# Designing a Nanobody against a DUF721 Domain-Containing Protein

The target is a DUF721 domain-containing protein from Candidatus Kuenenbacteria, and the binder is a nanobody; residues are numbered sequentially along each chain as shown.

Target sequence: MFFTPINSILNKKFRDSPLAERITASLVCEEFDKIMFAVFGEKIVHKAQAMYLNNSVLTIASLSPIISQEIKLHELELIDKVNRKFQGEIVKRLRLLI

Starting nanobody sequence: QVQLQESGGGLVQAGGSLRLSCAASGSTFGINAMGWYRQAPGKEREQVAGIIGRRLTNYADSVKGRFTISRDNDTVYLQMNSLKPEDTAVYYCAAATKVGEDLSVPYDYWGQGTQVTVSS

The structures and the binding outcomes described here all come from a predictive model; none has been measured in an experiment.

## CDR1, CDR2 and CDR3 at positions 32, 56 and 99

Round 1 takes the starting design as the reference and makes two mutations: Asn32 to Tyr in CDR1 and Val99 to Phe in CDR3. With this pair, the binder may well bind the target far less avidly, so the reference stays as it is. In the reference, the binder's Asn32 rests against Met51 and Tyr52 of the target, while its Val99 lies against the target's Leu97. For the double mutant the model settles on no reliable placement, so no new contacts can be read. Both replacements are much bulkier than the originals, and crowding is a possible reason. The round cannot say which mutation matters more.

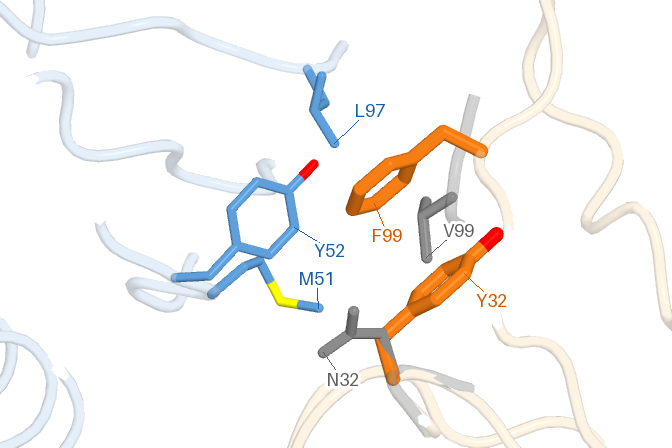
Asn32 to Tyr and Val99 to Phe, modelled onto the earlier pose, with the old side chains in gray, the new ones in orange and the target's Met51, Tyr52 and Leu97 in blue. Throughout, dashed lines are the polar contacts of just the one model drawn; the discussion ignores those that don't recur across predictions.

Round 2 tests a single mutation in CDR2, Leu56 to Tyr. If the binder takes on this change, its engagement with the target will likely be severely impaired, and the reference is kept. Leu56 is the reference's most widely connected side chain, nestling among the target's His46, Lys47, Ala48, Gln49, Ala61 and Leu63. With Tyr, the predicted interface is no longer dependable. Tyr is larger than Leu and carries a polar hydroxyl, which may suit these surroundings less well. Because the mutation stands alone, the predicted loss belongs to it.

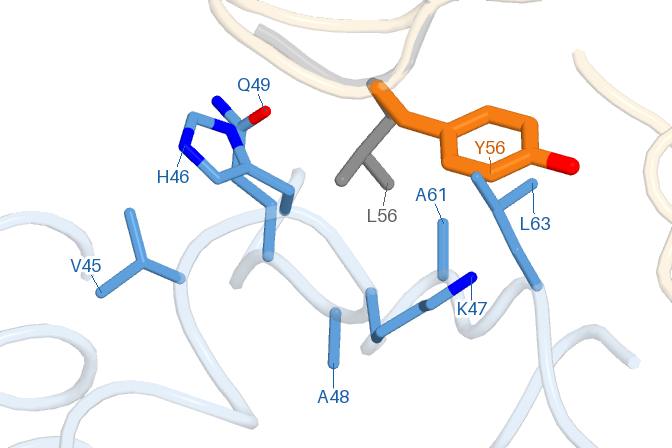
Leu56 to Tyr, modelled onto the earlier pose, with the target's Val45, His46, Lys47, Ala48, Gln49, Ala61 and Leu63.

## CDR1 position 29 and CDR3 positions 98 and 100

Round 3 combines Phe29 to Tyr in CDR1 with Lys98 to Glu and Gly100 to Lys in CDR3. As a variant of the reference, the triple mutant is predicted to be a stronger binder of the target, and it becomes the new reference. Phe29 had no lasting contact with the target, whereas Tyr29 now lies against the target's Arg22. Residue 98 makes no steady contact before or after, and residue 100 only grazes the target's Leu97 in both designs. Elsewhere, the binder's Leu103 gives up its contact with Ala61. The new contact at Arg22 may help, since an aromatic ring can sit favorably beside a positively charged side chain, but the three mutations arrive together and none can be credited alone.

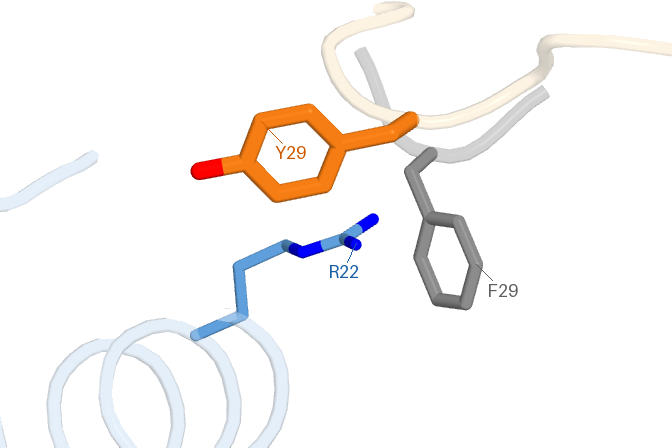
Phe29 to Tyr, with the target's Arg22.

## The CDR2 tip, positions 52 to 55

Round 4 changes two neighbors in CDR2, Arg54 to Asn and Arg55 to Gly. Our model suggests that this pair strongly hinders recognition of the target, and the reference is unchanged. In the reference, Arg54 offers a hydrogen bond from its backbone to the target's Gln49. Arg55 does much more: its side chain forms a salt bridge with Asp33 and a hydrogen bond to the backbone of Val45, while its own backbone also bonds to Gln49. The variant has no trustworthy pose. Gly has no side chain with which to reach Asp33, a likely part of the problem, although the contribution of Asn54 remains unseparated.

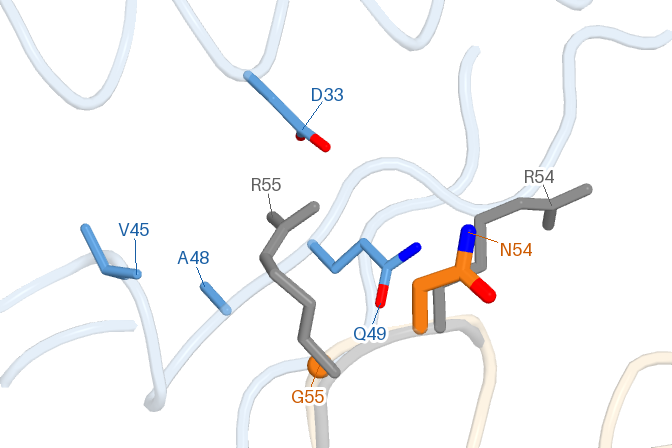
Arg54 to Asn and Arg55 to Gly, modelled onto the earlier pose, with the target's Asp33, Val45, Ala48 and Gln49.

Round 5 makes three mutations: Ile52 to Tyr and Arg55 to Glu in CDR2, and Asp102 to Pro in CDR3. With this trio, the binder may well bind the target far less avidly, and it is not carried forward. Ile52 normally rests against the target's Met51, Arg55 holds Asp33 through its salt bridge, and Asp102 makes only a fleeting contact with Ile98. The model gives no firm arrangement for the replacements. At position 55, Glu would bring a negative charge toward the negative Asp33, which probably repels rather than attracts. How much each mutation contributes is unknown.

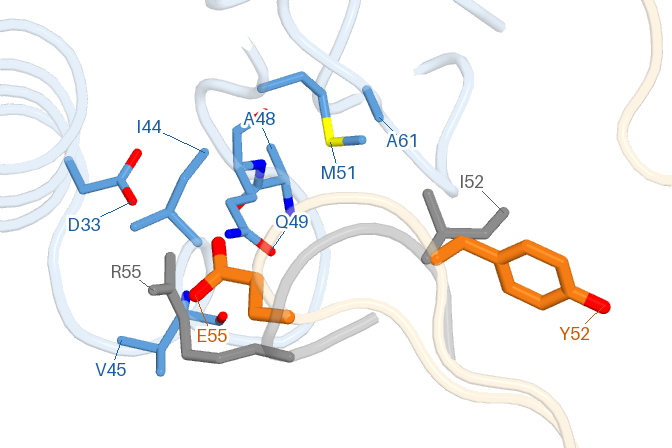
Ile52 to Tyr and Arg55 to Glu, modelled onto the earlier pose, with the target's Asp33, Ile44, Val45, Ala48, Gln49, Met51 and Ala61.

Round 6 returns to CDR2 with one mutation, Arg54 to Ser. If the binder takes on this change, its engagement with the target will likely be enhanced, and the variant becomes the new reference. The backbone hydrogen bond from residue 54 to the target's Gln49 survives, and the Ser side chain adds a hydrogen bond of its own to the same residue. The binder's neighboring Arg55 also comes to rest against Val45. A small, polar side chain appears to suit the polar Gln49 better here than a long, charged one.

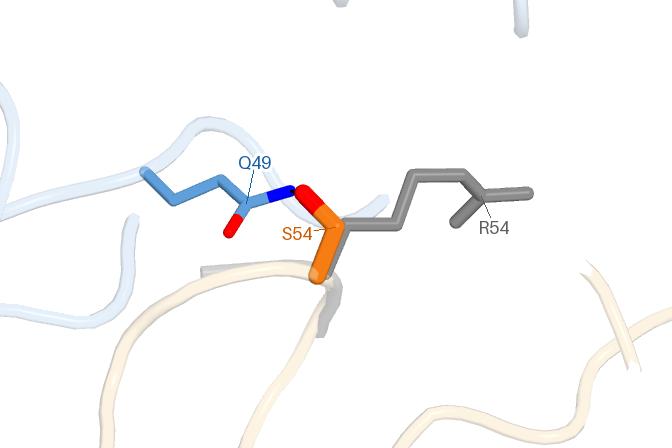
Arg54 to Ser, with the target's Gln49.

## From CDR1 to CDR3, positions 29, 56, 100 and 101

Round 7 touches all three loops: Tyr29 to Glu in CDR1, Leu56 to Phe in CDR2 and Glu101 to Lys in CDR3. As a variant of the reference, this triple mutant is predicted to be a far weaker binder of the target, and the reference stands. Tyr29 lies against Arg22, Leu56 fills its place among His46, Lys47, Ala48, Gln49, Ala61 and Leu63, and Glu101 forms a salt bridge with the target's Arg95 as well as a backbone-to-backbone hydrogen bond with Ile98. The mutant's interface cannot be modelled with confidence. Lys101 would set a positive charge against Arg95, a plausible cause of harm, but the effects of the three mutations cannot be told apart.

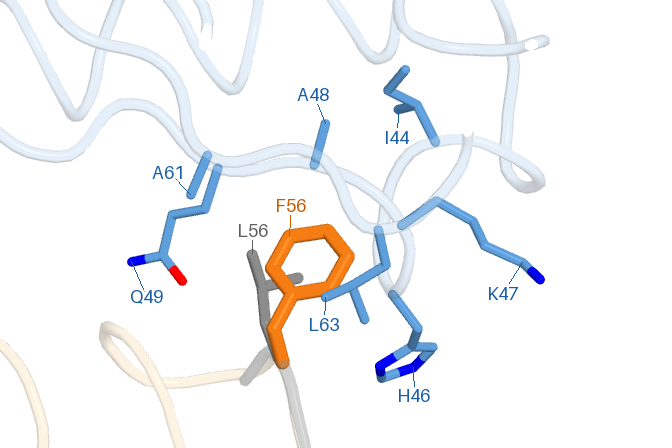
Leu56 to Phe, modelled onto the earlier pose, with the target's Ile44, His46, Lys47, Ala48, Gln49, Ala61 and Leu63.

Round 8 isolates one CDR3 position with Lys100 to Tyr. Our model suggests that this mutation hinders recognition of the target, though less drastically than the failed variants before it, and Lys100 is retained. Lys and Tyr alike make only marginal contact with the target's Leu97. The contacts therefore do not explain the difference.

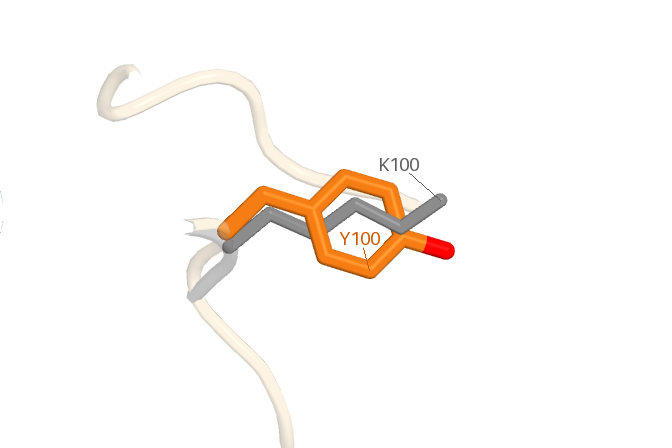
Lys100 to Tyr, with no target residue close enough to be drawn.

## CDR2 beside the target's strand, positions 52 to 58

Round 9 pairs two CDR2 mutations, Gly53 to Lys and Asn58 to Arg. With both in place, the binder may well bind the target more avidly, and the variant becomes the new reference. Gly53 had only slight contact with the target's Gln49 and Met51. Lys53 lies firmly against both, and its side chain forms a hydrogen bond to the backbone of Met51. Arg58, where Asn had no steady contact, now just reaches Leu63, and the binder's Val99 gains contact with Met51. The longer side chain at position 53 likely helps by reaching what Gly could not, but the share owed to Arg58 is not isolated.

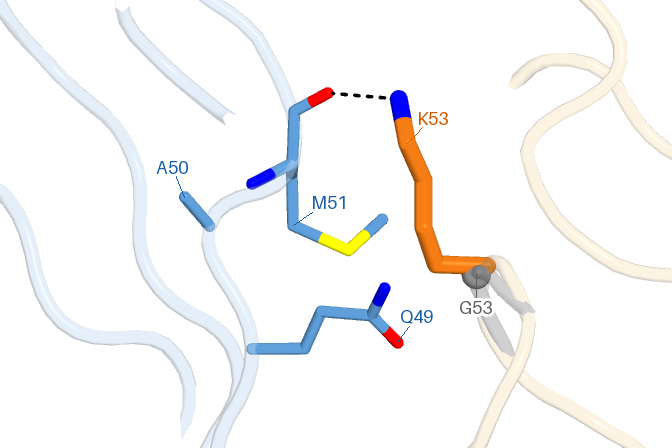
Gly53 to Lys, with the target's Gln49, Ala50 and Met51.

Round 10 makes three conservative-looking mutations: Tyr29 to Phe in CDR1, with Ile52 to Leu and Lys53 to Arg in CDR2. If the binder takes on all three, its engagement with the target will likely be severely impaired, and the reference is retained. The residues replaced are those touching Arg22 (Tyr29), Met51 (Ile52), and Gln49 and Met51 (Lys53). No confident contacts are available for the replacements. Since position 29 stays aromatic, position 52 stays hydrophobic and position 53 stays positive, broad chemical class does not account for the loss, and the contacts do not reveal which mutation is responsible.

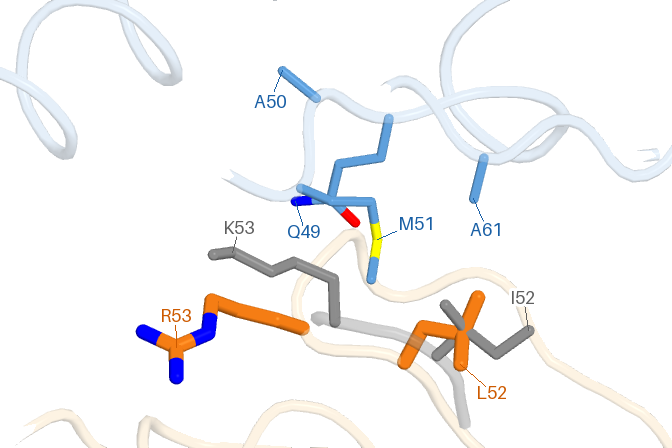
Ile52 to Leu and Lys53 to Arg, modelled onto the earlier pose, with the target's Gln49, Ala50, Met51 and Ala61.

Round 11 mutates the adjacent CDR2 residues Ser54 to Arg and Arg55 to Tyr. As a variant of the reference, the double mutant is predicted to be a much weaker binder of the target, so neither mutation is kept. Here the model does show a pose. Arg54 loses both of Ser54's hydrogen bonds to Gln49 and merely skims that residue. Tyr55 still lies against Gln49 and gains a backbone hydrogen bond to His46, but the salt bridge with Asp33 and the side-chain bonds to the backbones of Val45 and Ala48 are gone. Ile52 picks up a backbone hydrogen bond to Gln49, while Asn32 loses Tyr52 and Val99 loses Leu97. Tyr has no positive charge to pair with Asp33, which probably contributes to the predicted loss.

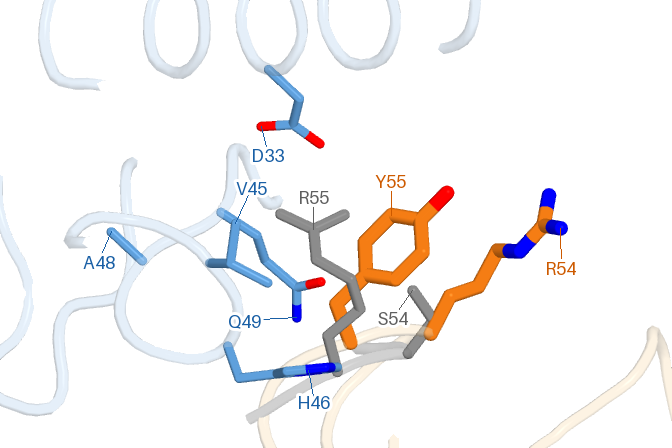
Ser54 to Arg and Arg55 to Tyr, with the target's Asp33, Val45, His46, Ala48 and Gln49.

## CDR1 position 29, alone and in company

Round 12 makes a single CDR1 mutation, Tyr29 to Arg. Our model suggests that it hinders recognition of the target, by a plain but not extreme margin, and Tyr29 stays. Arg29 still lies against the target's Arg22, and the binder's Leu103 even regains contact with Ala61. But two positive charges now sit close together, and their repulsion is the likely cost.

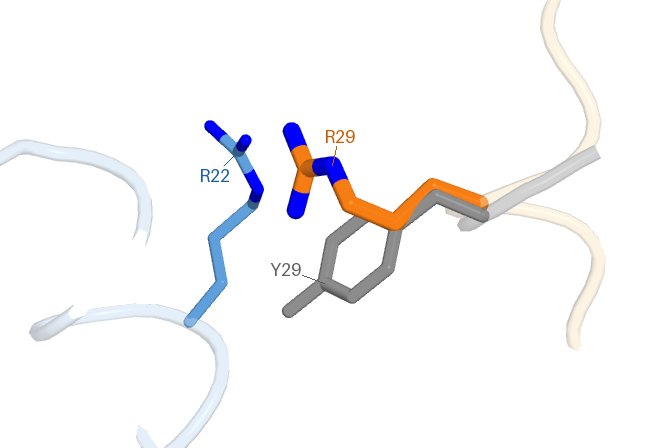
Tyr29 to Arg, with the target's Arg22.

Round 13 joins Tyr29 to Phe in CDR1 with Ser54 to Arg in CDR2. With these two mutations, the binder may well bind the target far less avidly, and the reference is unchanged. Phe29 has no steady contact with the target, and Arg54 trades two hydrogen bonds to Gln49 for a passing touch. Asn32 loses Met51 and Tyr52, and Leu56 loses His46. New backbone hydrogen bonds, from Ile52 to Gln49 and from Arg55 to His46, do not make up for this in the prediction, nor does new contact between Arg55 and Asp33. Exchanging the small Ser for a bulky, charged Arg may be disruptive, but this pair alone cannot separate the two mutations.

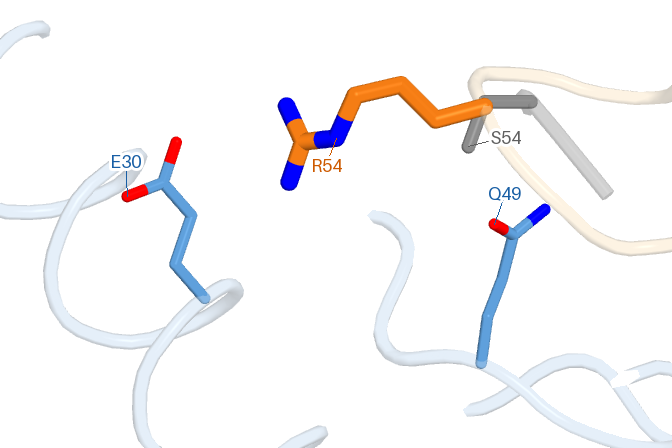
Ser54 to Arg, with the target's Glu30 and Gln49.

Round 14 changes one residue in each loop: Tyr29 to Lys, Ile52 to Val and Glu101 to Asn. If the binder takes on this set, its engagement with the target will likely be badly impaired, and the set is dropped. Tyr29 had been in contact with Arg22, Ile52 with Met51, and Glu101 with Arg95 and Ile98. The new arrangement is too uncertain to read. Asn is neutral and cannot replace Glu101's salt bridge with Arg95, one likely weakness among three entangled mutations.

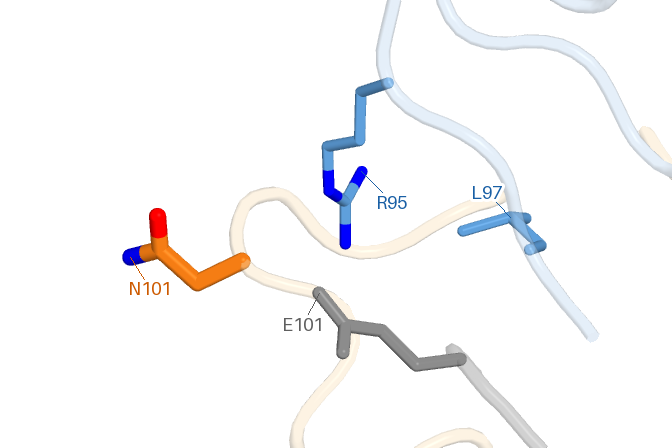
Glu101 to Asn, modelled onto the earlier pose, with the target's Arg95 and Leu97.

## Positions 32, 52, 54, 102 and 103

Round 15 combines Asn32 to Phe in CDR1 with Asp102 to Asn and Leu103 to Tyr in CDR3. As a variant of the reference, the triple mutant is predicted to be a far weaker binder of the target, and the reference remains. Asn32 sits against Met51 and Tyr52, Asp102 has only a glancing contact with Ile98, and Leu103 lies among the target's Leu63, Leu97 and Ile98. The mutant yields no pose worth interpreting. The larger rings at positions 32 and 103 may crowd the interface, though the individual effects stay hidden.

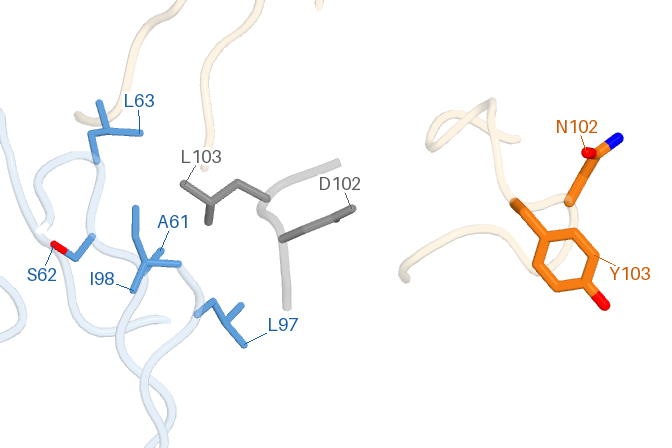
Asp102 to Asn and Leu103 to Tyr, modelled onto the earlier pose, with the target's Ala61, Ser62, Leu63, Leu97 and Ile98.

Round 16 tests Ser54 to Arg by itself. Our model suggests that this mutation strongly hinders recognition of the target, and Ser54 is kept. Both hydrogen bonds from residue 54 to Gln49 disappear, Tyr29 loses Arg22, and Asn32 loses Met51 and Tyr52. Arg55 gains contact with Asp33 and a backbone bond to His46, and Ile52 gains a backbone bond to Gln49, without rescuing the prediction. A further positive charge between Lys53 and Arg55 may be unwelcome. This single mutation shows that Arg54 is enough to cause a large predicted loss without any change at position 29.

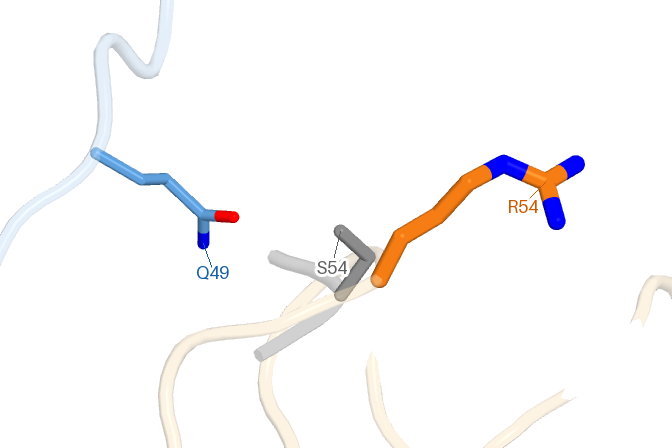
Ser54 to Arg, with the target's Gln49.

Round 17 replaces Ile52 with Lys in CDR2. With this mutation, the binder may well bind the target far less avidly, and Ile52 remains in the reference. Ile52 rests against Met51, whereas the Lys variant has no settled interface. A charged side chain is probably a poor partner for the largely hydrophobic Met51.

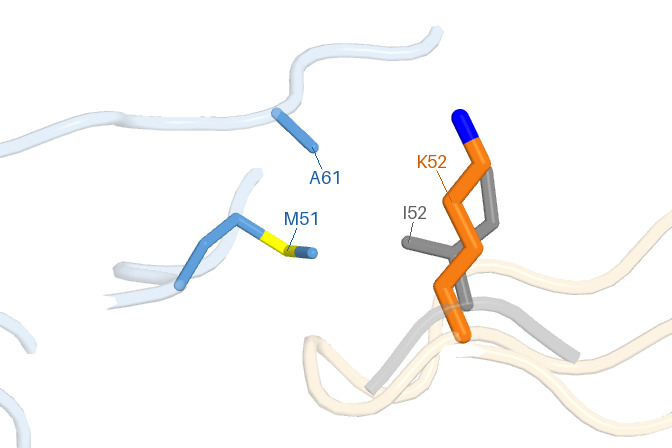
Ile52 to Lys, modelled onto the earlier pose, with the target's Met51 and Ala61.

## The completed interface

The best design overall is the reference set in round 9. It carries Phe29 to Tyr, Gly53 to Lys, Arg54 to Ser, Asn58 to Arg, Lys98 to Glu and Gly100 to Lys, and is predicted to bind far better than the starting design, through an interface the model places with confidence.

Final nanobody sequence: QVQLQESGGGLVQAGGSLRLSCAASGSTYGINAMGWYRQAPGKEREQVAGIIKSRLTRYADSVKGRFTISRDNDTVYLQMNSLKPEDTAVYYCAAATEVKEDLSVPYDYWGQGTQVTVSS

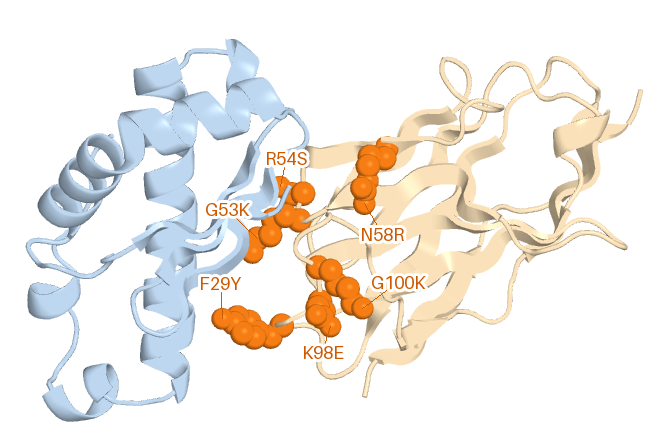
The whole final complex, with the target in pale blue, the binder in pale orange and the side chains that differ from the start as orange spheres.

## What this target wants from a binder

The predictions favor a CDR2 that divides its work. Leu56 supplies a compact hydrophobic contact; Tyr there is harmful by itself, and Phe fails in company. Ile52 meets Met51, and Lys is a poor substitute; Tyr, Leu and Val appear only in failed combinations. Arg55 offers the positive charge that Asp33 calls for, and every variant lacking it fares far worse, though always alongside other mutations. Position 54 favors small, polar Ser over Arg, as single mutations in two different references show. Lys53 reaches Gln49 and Met51, but its benefit arrived together with Arg58.

In CDR1, Tyr29 suits Arg22 better than Arg does, and adding positive charge there is best avoided. Asn32 is best left alone on present evidence, since Tyr and Phe occur only in failed combinations.

In CDR3, Glu101 answers the positive Arg95, and both variants that remove its negative charge fail, again in company. Val99 and Leu103 provide modest hydrophobic contacts, and larger aromatic replacements find no support, though neither was tested alone. Lys100 is favored over Tyr for reasons the contacts do not show, and the value of Glu98 remains unresolved.

Overall, the predictions favor matching opposite charges at Asp33 and Arg95, keeping compact hydrophobic side chains near Met51, Leu63 and Leu97, and placing a small polar residue beside Gln49.